# Fitting an Antibody to the Molybdopterin Synthase Sulfur Carrier

Target Asp39 puts a negative charge beside a helical surface that is otherwise mostly small or nonpolar: target Ile31, Gly32, Met33, Thr36, Ala42 and Pro43. The target is the sulfur carrier subunit of molybdopterin synthase from Actinomycetota, a small protein that supplies sulfur for making the molybdenum cofactor. The binder is an antibody Fv with a heavy and a light chain, each numbered sequentially from its first residue.

The structures here are predicted, and every verdict on binding is computed from them, not measured.

Target sequence: MQISYYAGAADAAGLETEQLDADQLTVTELIGMLGTLHDGLAPVLTRCSLLVDGQRVDDPEELISAGSRIDVLPPFAGG

Starting design: VH: QVQLKQSGPGLVQPGGSLSITCTVSGFSLTNYMIHWVRQSPGKGLEWLGVILQGGDTKYNTPFTSRLSINKDNSKSQVFFKMNSLQSNDTAIYYCARDARPYVPVAEYWGQGTLVTVSA VL: DIQMTQSPVILSVSPGERVSFSCRASQSVLEVLHWYQQRTNGSPRLLIKYASTLVSGIPSRFSGSGSGTDFTLSINSVESEDIADYYCQQTLYIPFTFGAGTKLELK

Backbone model:
């Protein structure tokens, strides 16, 4: 899966994009994985929105396909 | 079939060094991270660090100056080394593998290695 | 570091009773919270991952709930084999911290 980080999330991750060779994950599993890979990212992730193939996902148990494109978006405009 | 076998118990003098080998079977170290956790009367269960699939490591902050985790993928071995041990480092030390690649949820655990730092 | 506070320290129950274990995080860990069982002389055994997902091979009498800072492990009918210590762990923030544990014993 390919992950793109925007604004404060990119600053916290230390990069703008990365490719991860991971199997199908739930939203929660993805969050835990990203926090492990990027120490500073975990606090920011608690406030971010996730887009999976352009669609916002909020359900922690929703499945994300291995080939998906993930966008990590911090809160828009002041918050 | 997934197994993590740790080298046997150690007796360490104050100021001494600890080395534990975790030998794994049923999976490849190129596909899974290996965590190290210890259990002591004073601090209970304490996560020490992890070695990632690519060989990068993350350590719990108090241990960064004296802990080194390395591995040999071809031998299926993970090496835990800690220096400058004191009496409060007396604990059972575990290696553990995650349930799934990259997802930090330790499901498979070694049998533990009792390490005693003599007073 | 995230502090994980477990309560009570000891639970004493009769076989067949329902029991609940509490775990509280010092700040939100979302659902990135796991429960372990440890029997005397044993290694930790993963029971529940991500707050509520039962691990394959774990009896269905175990369940987990919660999100954010407050989490609960439940056994709906305690059996003698459930005598053990129970620990929660968060794995959102490095270092991945454990609670101090709750001991389950039978009356």
């Amino acid at each position: 899966m390919q992950i793109s980080y925007y604004a404060g999330a990119a600053d916290a991750a230390g990069l703008e994009t990365e490719q991860l060779d991971a199997d199908q994950l739930t939203v929660t599993e993805l969050i835990g994985m990203l926090g492990t890979l990027h120490d500073g990212l975990a606090p920011v992730l608690t406030r971010c929105s996730l887009l999976v193939d352009g669609q916002r996902v909020d359900d922690p148990e929703e499945l994300i396909s291995a080939g998906s494109r993930i966008d990590v978006l911090p809160p828009f405009a002041g918050g | 079939q997934v197994q993590l076998k740790q080298s046997g118990p150690g007796l360490v003098q104050p100021g001494g060094s600890l080395s534990i080998t975790c030998t794994v079977s049923g999976f490849s170290l190129t596909n899974y991270m290996i965590h190290w956790v210890r259990q002591s009367p004073g601090k209970g269960l304490e996560w020490l660090g992890v070695i990632l699939q690519g060989g990068d490591t993350k350590y719990n902050t108090p241990f960064t100056s004296r802990l080194s985790i390395n591995k040999d993928n071809s031998k299926s071995q993970v090496f835990f080394k800690m220096n400058s041990l004191q009496s409060n480092d007396t604990a059972i030390y575990y290696c553990a593998r995650d349930a799934r690649p990259y997802v930090p949820v330790a499901e498979y655990w070694g049998q533990g290695t009792l390490v005693t730092v003599s007073a | 570091d995230i502090q994980m506070t477990q309560s009570p320290v000891i639970l004493s129950v009769s076989p067949g009773e329902r029991v609940s274990f509490s775990c509280r995080a010092s700040q939100s860990v979302l659902e990135v919270l796991h429960w372990y069982q440890q029997r005397t002389n044993g290694s930790p055994r993963l029971l529940i991952k991500y707050a509520s997902t039962l691990v394959s091979g774990i009896p269905s009498r175990f369940s987990g709930s919660g999100s954010g800072t407050d989490f609960t492990l439940s056994i709906n009918s305690v059996e003698s084999e459930d005598i053990a210590d129970y620990y929660c762990q968060q794995t959102l923030y490095i270092p991945f911290t454990f609670g101090a544990g709750t001991k389950l014993e039978l009356k």

In the starting model, heavy Lys58 forms a salt bridge with target Asp39, and heavy Arg100 forms one with target Glu29. Heavy Tyr102, Val103 and Pro104 lie along the target's Asp21, Glu29, Gly32 and Met33. The light chain covers the rest: Leu30 meets target Ile31 and Thr46, Glu31 meets Pro60, Tyr50 meets Thr28 and Glu29, Leu92 and Tyr93 meet Ala42, and Ile94 and Phe96 meet Thr36. This design is the first template. Each round edits the current template, which changes only when an edited design is predicted to bind better.

## Round 1

Q: Four light-chain edits go in together: serine 28 to arginine in CDR-L1, tyrosine 50 to asparagine in CDR-L2, and tyrosine 93 to leucine and isoleucine 94 to aspartate in CDR-L3. How does the design compare with the template?

A: It is predicted to bind far worse, so the template stays. In the template, light Tyr50 lies against target Thr28 and Glu29, Tyr93 against Ala42 and Pro43, and Ile94 against Thr36, while Ser28 only grazes Thr46. The edited design gives no reliable pose, so its new contacts can't be read. One likely contributor is the charge that aspartate 94 brings to a spot held by a nonpolar side chain, but the four edits can't be separated.

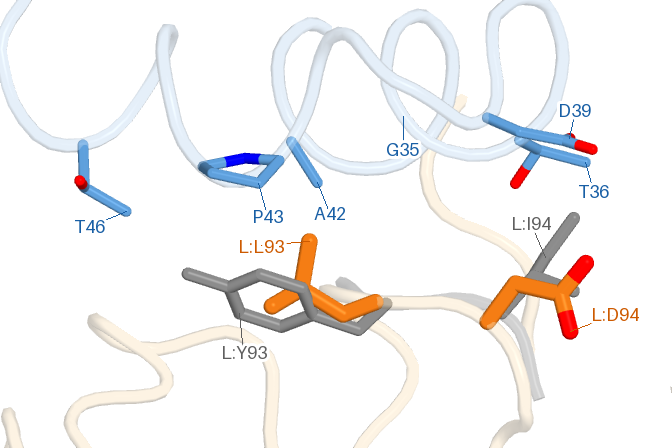
Light tyrosine 93 to leucine and isoleucine 94 to aspartate, laid onto the earlier design's pose near target Gly35, Thr36, Asp39, Ala42, Pro43 and Thr46, with old side chains gray, new ones orange and target residues blue. Dashes in these pictures mark polar contacts in a single prediction; the discussion ignores those that don't recur across predictions.

## Round 2

Q: One edit this time, in CDR-L3: light leucine 92 to lysine. What does it do?

A: The edited design is predicted to bind far worse, and the template is kept. Light Leu92 rests on target Ala42, a small nonpolar residue. Lysine replaces a nonpolar side chain with a charged one, which probably suits that neighbor poorly. The model finds no dependable placement for it.

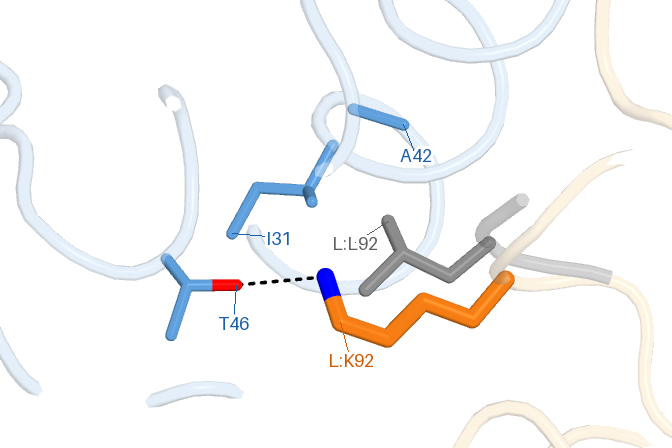
Light leucine 92 to lysine, with target Ile31, Ala42 and Thr46.

## Round 3

Q: Two neighbors in CDR-L1 change: light leucine 30 to asparagine and light glutamate 31 to serine. Where does this leave the design?

A: It is predicted to bind worse, though the drop is not among the large ones, and the template stands. Light Leu30 packs against target Ile31 and Thr46, and Glu31 against target Pro60. With both edited, the pose is no longer trustworthy. Asparagine's polarity may fit poorly beside Ile31, but the pair was edited together and the blame can't be divided.

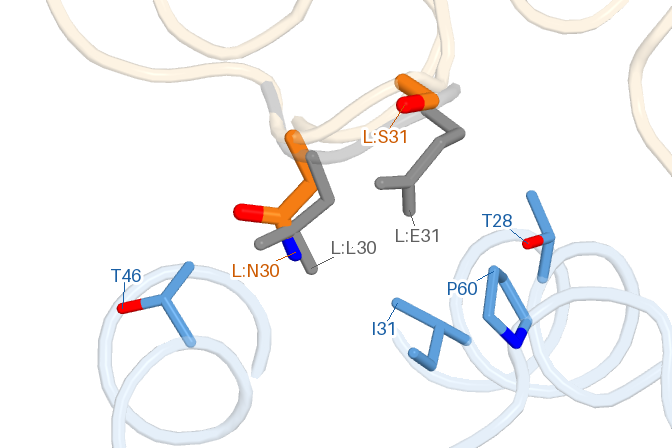
Light leucine 30 to asparagine and glutamate 31 to serine, with target Thr28, Ile31, Thr46 and Pro60.

## Round 4

Q: In CDR-L3, light tyrosine 93 to phenylalanine removes a single hydroxyl. What follows?

A: This design is predicted to bind better and becomes the new template. Phe93 keeps the tyrosine's contacts with target Ala42 and Pro43. The ring stays and the polar group goes, which plausibly suits these two nonpolar residues. Elsewhere, light Ser52 gains a hydrogen bond to target Glu61, and heavy Arg100 now also packs against target Glu29.

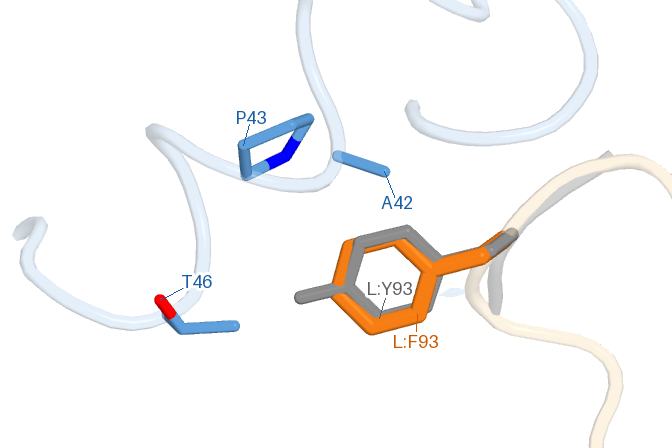
Light tyrosine 93 to phenylalanine, with target Ala42, Pro43 and Thr46.

## Round 5

Q: In CDR-H3, heavy glutamate 107 to alanine removes a negative charge. Does the prediction move?

A: The design is predicted to bind about as well as the template, which is retained. Neither glutamate nor alanine at heavy 107 makes a steady contact with the target, so it is reasonable that the loss of charge hardly registers.

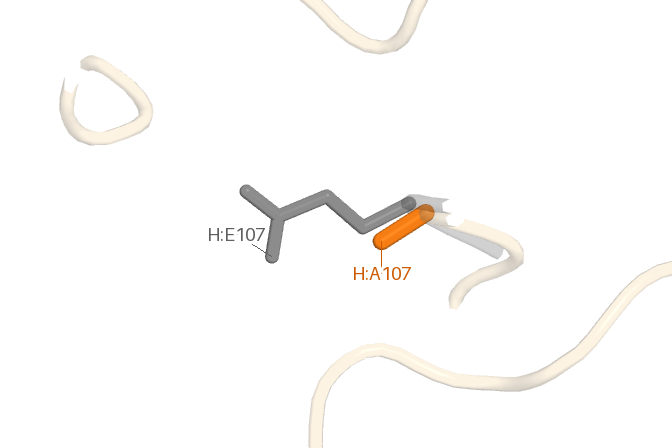
Heavy glutamate 107 to alanine, with no target residue close enough to be drawn.

## Round 6

Q: Light leucine 92 is edited again, now to glycine. What is the result?

A: It is predicted to bind far worse, and the template doesn't change. Leu92 sits on target Ala42, and glycine has no side chain to put there. Lysine failed at this position by adding charge, glycine perhaps by leaving nothing to pack. Again the model offers no reliable pose.

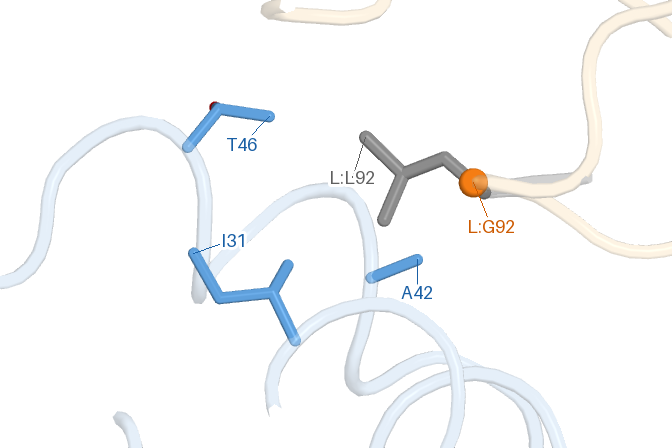
Light leucine 92 to glycine, with target Ile31, Ala42 and Thr46.

## Round 7

Q: In CDR-H2, heavy threonine 57 to valine swaps a polar side chain for a nonpolar one of similar size. What changes?

A: Almost nothing: the design is predicted to bind about equally well, and the template is kept. Heavy 57 has no steady target contact before or after the edit, which likely explains the indifference, even though Lys58 next door is central to the interface.

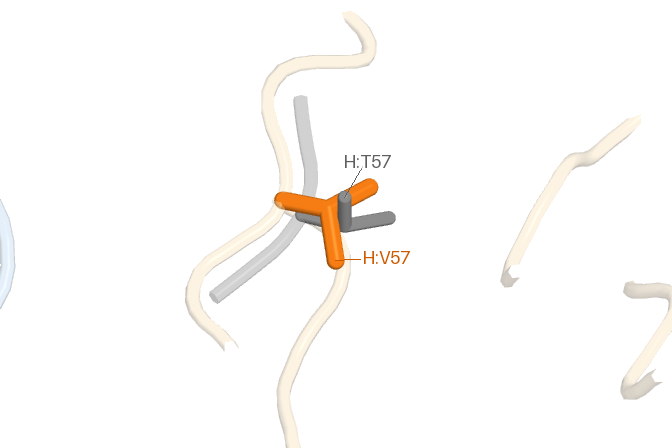
Heavy threonine 57 to valine, with no target residue close enough to be drawn.

## Round 8

Q: One edit falls on each chain: heavy proline 104 to valine in CDR-H3 and light valine 29 to isoleucine in CDR-L1. How do they fare together?

A: The pair is predicted to bind far better and becomes the template. Heavy Pro104 lies on target Gly32, whereas Val104 packs against target Met33, a larger nonpolar partner, which may account for part of the gain. Light 29 has no steady contact either way, but its share can't be ruled out. Heavy Tyr102 also reaches target Leu20 and light Leu92 reaches target Ile31, while heavy Arg100 no longer packs on Glu29 but keeps its salt bridge there.

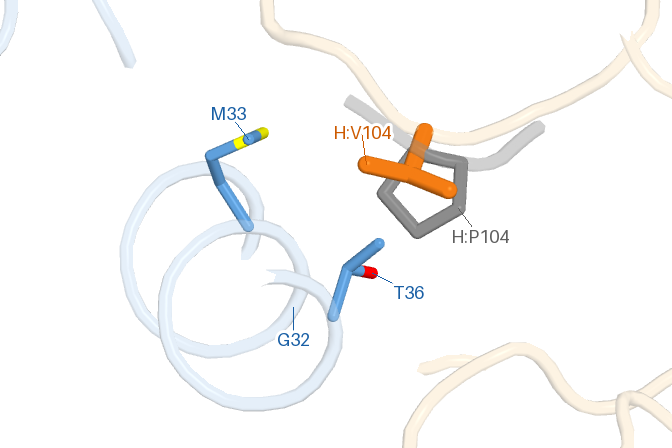
Heavy proline 104 to valine, with target Gly32, Met33 and Thr36.

## Round 9

Q: Light phenylalanine 93 to arginine puts a positive charge in CDR-L3. How does it compare?

A: It is predicted to bind far worse, so the template holds. Arginine still touches target Ala42 and Pro43, just as phenylalanine does, so contact alone doesn't decide the matter. Its neighbor, light Leu92, loses both target Ile31 and Ala42. A charge among nonpolar residues is the likely problem, and new packing by heavy Lys58 on Leu37 and heavy Val104 on Thr36 doesn't make up for it.

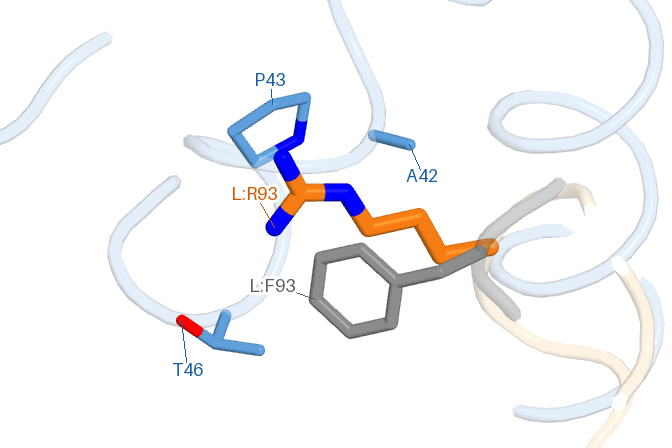
Light phenylalanine 93 to arginine, with target Ala42, Pro43 and Thr46.

## Round 10

Q: Four light-chain edits arrive at once: leucine 30 to alanine, glutamate 31 to arginine, serine 52 to phenylalanine and threonine 91 to glycine. What is the verdict?

A: The design is predicted to bind worse, and the template stays. Light Ala30 loses the contacts that Leu30 makes with target Ile31 and Thr46, probably because it is too short. Arg31 still packs on target Pro60, Phe52 packs on target Glu61, and position 91 only brushes Gly32 and Thr36 in both versions. The lost leucine contacts are the clearest deficit, but no single edit is isolated.

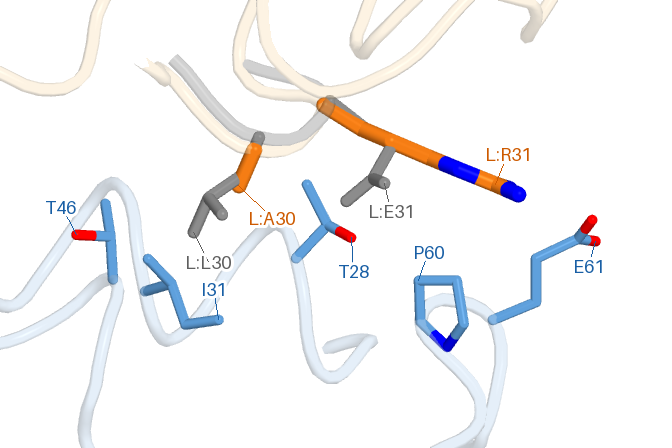
Light leucine 30 to alanine and glutamate 31 to arginine, with target Thr28, Ile31, Thr46, Pro60 and Glu61.

## Round 11

Q: Three edits fall in CDR-H3, alanine 99 to serine, valine 104 to proline and glutamate 107 to alanine, alongside light phenylalanine 93 to tyrosine. What happens?

A: This design is predicted to bind far worse, and the template is unchanged. Two edits restore earlier residues. Heavy Pro104 goes back to target Gly32 and gives up Met33, while light Tyr93 keeps Ala42 and Pro43 but brings back its polar hydroxyl. Light Leu92 also loses target Ile31 and Ala42, and light Leu30 loses Thr46. Heavy 99 and 107 touch nothing steadily, so the two restored residues are the likelier cause.

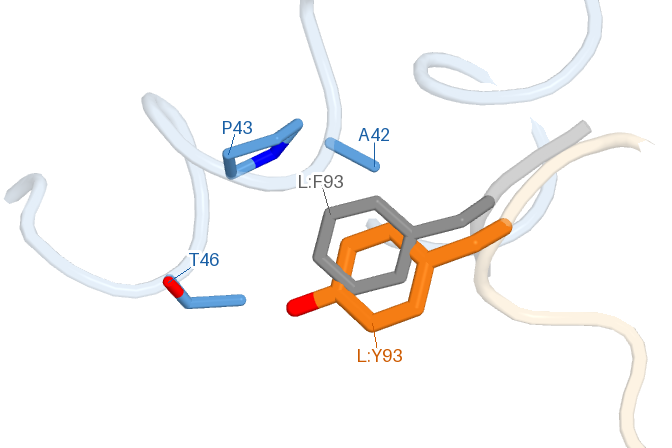
Light phenylalanine 93 to tyrosine, with target Ala42, Pro43 and Thr46.

## Round 12

Q: Light tyrosine 50 to asparagine in CDR-L2 is paired with light threonine 91 to tyrosine in CDR-L3. Where does the prediction land?

A: The pair is predicted to bind far worse, leaving the template in place. Light Tyr50 covers target Thr28 and Glu29, but Asn50 keeps only Thr28. Asparagine is smaller and has no aromatic ring, which may be why it covers less. Light 91 makes only marginal contact before and after, though its bulkier tyrosine can't be cleared of blame.

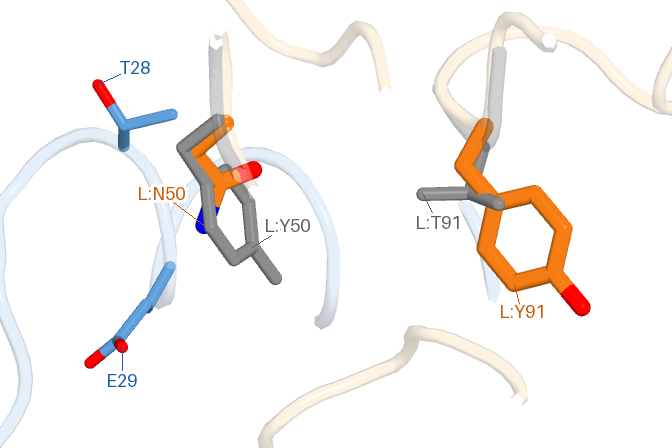
Light tyrosine 50 to asparagine and threonine 91 to tyrosine, with target Thr28 and Glu29.

## Round 13

Q: Heavy leucine 52 to methionine in CDR-H2 joins three light-chain edits: serine 28 to aspartate, serine 52 to aspartate and isoleucine 94 to proline. How does the set do?

A: It is predicted to bind far worse, and the template remains. Light Pro94 loses Ile94's packing on target Thr36 and only grazes Gly35 and Asp39. Light Asp52 sits near target Glu61, where two negative charges should repel. Light Leu92 also lets go of target Ala42. Heavy Met52 and light Asp28 involve marginal contacts at most, and the set can't be untangled.

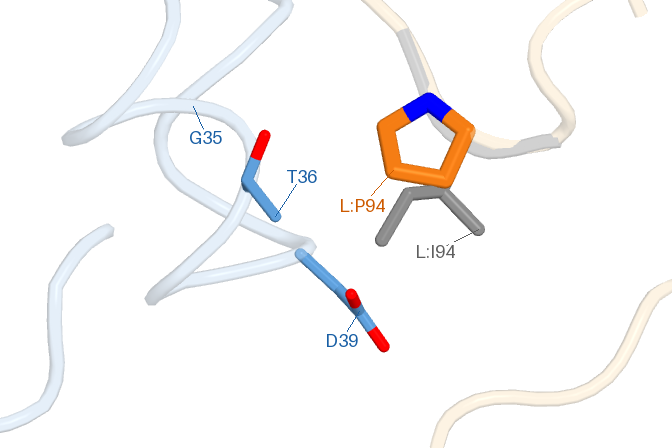
Light isoleucine 94 to proline, with target Gly35, Thr36 and Asp39.

## Round 14

Q: Heavy aspartate 56 to glutamate lengthens an acidic side chain in CDR-H2 and keeps its charge. Does it matter?

A: Not noticeably: the design is predicted to bind about the same, and the template carries on. Heavy 56 has no steady target contact with either residue, and the charge is the same, so a flat result is unsurprising.

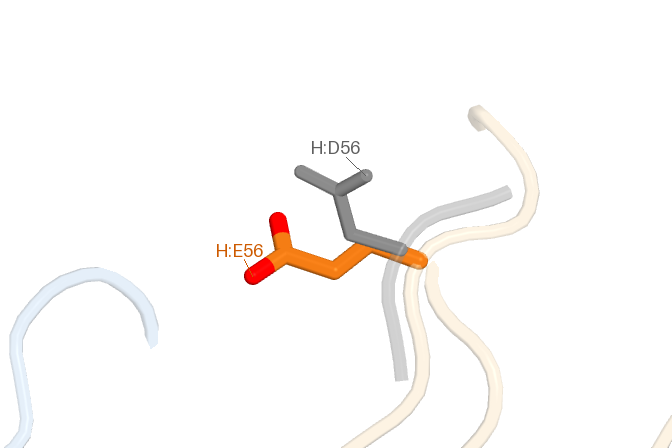
Heavy aspartate 56 to glutamate, with no target residue close enough to be drawn.

## Round 15

Q: Light tyrosine 50 to arginine and light isoleucine 94 to glycine are made together. What comes of them?

A: They are predicted to bind far worse, so the template is kept. An arginine near target Glu29 might sound attractive on charge alone, yet the model reaches no reliable pose. The edits remove an aromatic ring from beside Thr28 and Glu29 and a nonpolar side chain from beside Thr36. Losing both is a plausible cause, with the shares unknown.

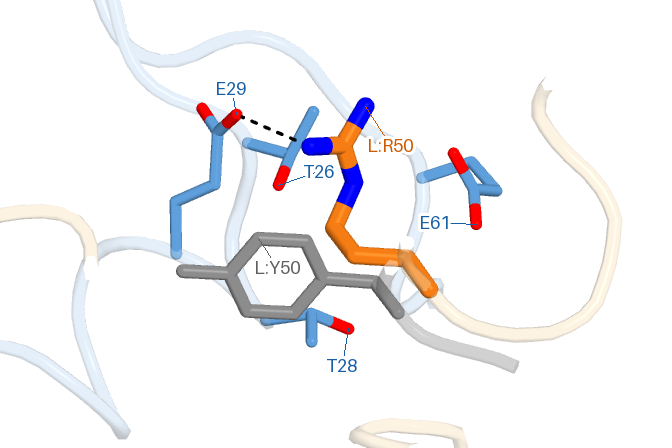
Light tyrosine 50 to arginine, with target Thr26, Thr28, Glu29 and Glu61.

## Round 16

Q: Four heavy-chain edits combine: aspartate 56 to glutamate, threonine 57 to valine, aspartate 98 to alanine and tyrosine 102 to phenylalanine. What is their joint effect?

A: The design is predicted to bind better and becomes the template. Heavy Phe102 keeps all of Tyr102's contacts, with target Leu20, Asp21, Ala22 and Met33. Dropping the hydroxyl may suit this largely nonpolar group. Edits 56 and 57 were each neutral alone, which points toward 98 or 102, but heavy 98 has no steady contact and the two were not tested apart.

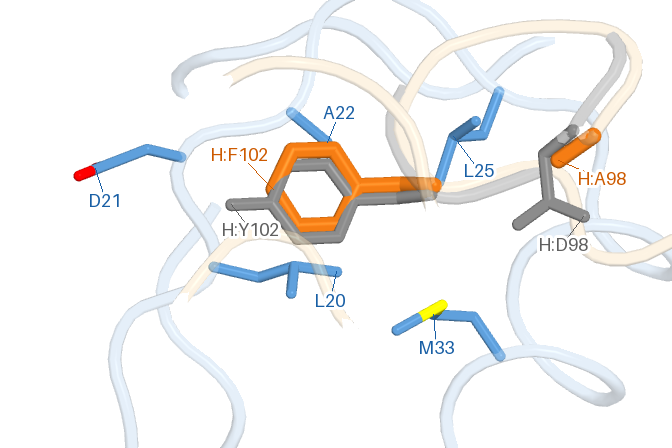
Heavy tyrosine 102 to phenylalanine and aspartate 98 to alanine, with target Leu20, Asp21, Ala22, Leu25 and Met33.

## Round 17

Q: Heavy arginine 100 to phenylalanine and phenylalanine 102 to tyrosine are joined by light valine 32 to phenylalanine and threonine 53 to serine. What does the model say?

A: It is predicted to bind far worse, and the template stays. Heavy Arg100 forms a salt bridge with target Glu29, and its side chain hydrogen-bonds to the backbone of target Gln24. Phenylalanine has no charge to replace that bridge, which is probably a serious loss. The pose is unreliable, and the other three edits may contribute.

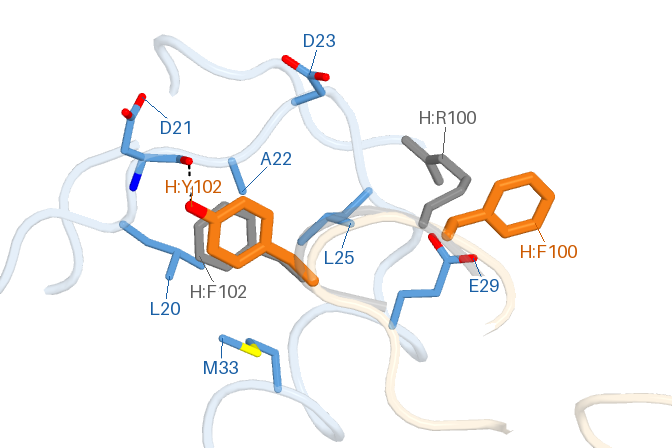
Heavy arginine 100 to phenylalanine and phenylalanine 102 to tyrosine, with target Leu20, Asp21, Ala22, Asp23, Leu25, Glu29 and Met33.

## Round 18

Q: Heavy phenylalanine 102 to tyrosine is combined with three light-chain edits: glutamate 31 to tryptophan, phenylalanine 93 to tyrosine and isoleucine 94 to glycine. How does this design rank?

A: It is predicted to bind far worse, and the template is not replaced. In the template, light Phe93 packs on target Ala42, Pro43 and Thr46, Ile94 on Thr36, and Glu31 on Pro60. The edits add hydroxyls at two aromatic positions and strip the side chain from light 94, a likely loss of nonpolar packing. With no dependable pose, their effects can't be told apart.

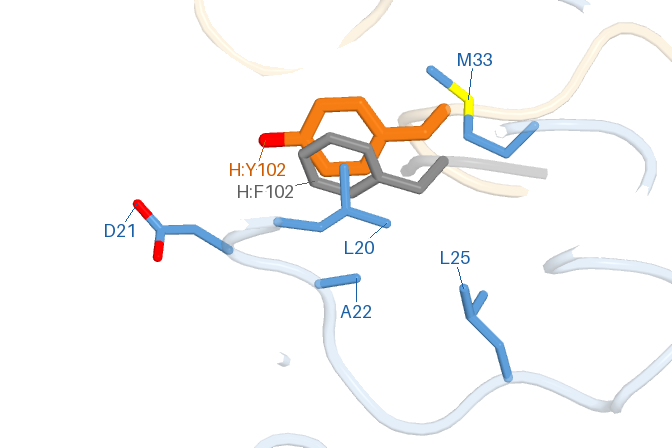
Heavy phenylalanine 102 to tyrosine, laid onto the earlier design's pose near target Leu20, Asp21, Ala22, Leu25 and Met33.

## The best design

The template from round 16 is the overall best, and it is predicted to bind far better than the starting design. It carries light Phe93 and Ile29, and heavy Val104, Glu56, Val57, Ala98 and Phe102.

Final design: VH: QVQLKQSGPGLVQPGGSLSITCTVSGFSLTNYMIHWVRQSPGKGLEWLGVILQGGEVKYNTPFTSRLSINKDNSKSQVFFKMNSLQSNDTAIYYCARAARPFVVVAEYWGQGTLVTVSA VL: DIQMTQSPVILSVSPGERVSFSCRASQSILEVLHWYQQRTNGSPRLLIKYASTLVSGIPSRFSGSGSGTDFTLSINSVESEDIADYYCQQTLFIPFTFGAGTKLELK

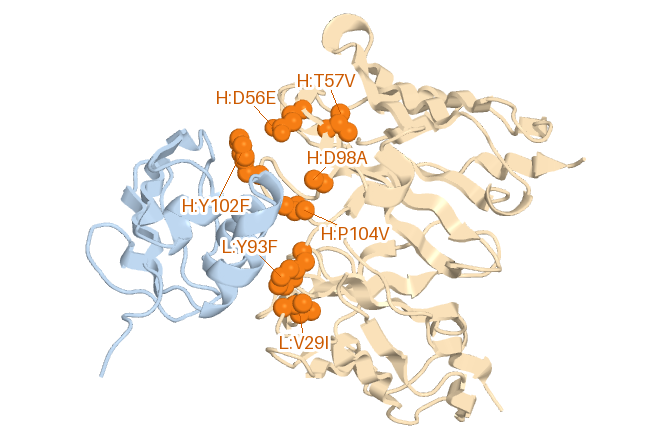
The whole final complex, with the target pale blue, the binder pale orange and the side chains that differ from the start shown as orange spheres.

## What this target wants from a binder

The predictions favor nonpolar side chains over the target's helical surface, framed by two positive charges. Light 92 has the cleanest evidence: leucine is favored beside target Ala42 and Ile31, and both lysine and glycine are predicted to be far worse. At light 93, an aromatic ring without a hydroxyl is favored against Ala42 and Pro43, and a charge there is to be avoided.

Light 94 appears to want isoleucine against Thr36, light 50 tyrosine against Thr28 and Glu29, and light 30 leucine against Ile31 and Thr46. Their replacements always came with other edits, so these lessons are less certain. So is the preference for glutamate at light 31, beside Pro60.

On the heavy chain, valine at 104 facing target Met33 and phenylalanine at 102 facing Leu20, Ala22 and Met33 are favored, each on the strength of combined edits. Arginine 100 is worth keeping for target Glu29 and Gln24, though it too was only replaced in company. Lysine 58, paired with target Asp39, was never edited, so its value is inferred from its contacts. Added negative charge near target Glu61 looks unwise. Heavy 56, 57 and 107 touch nothing steadily and tolerate the single edits tried, which makes them poor places to seek large gains.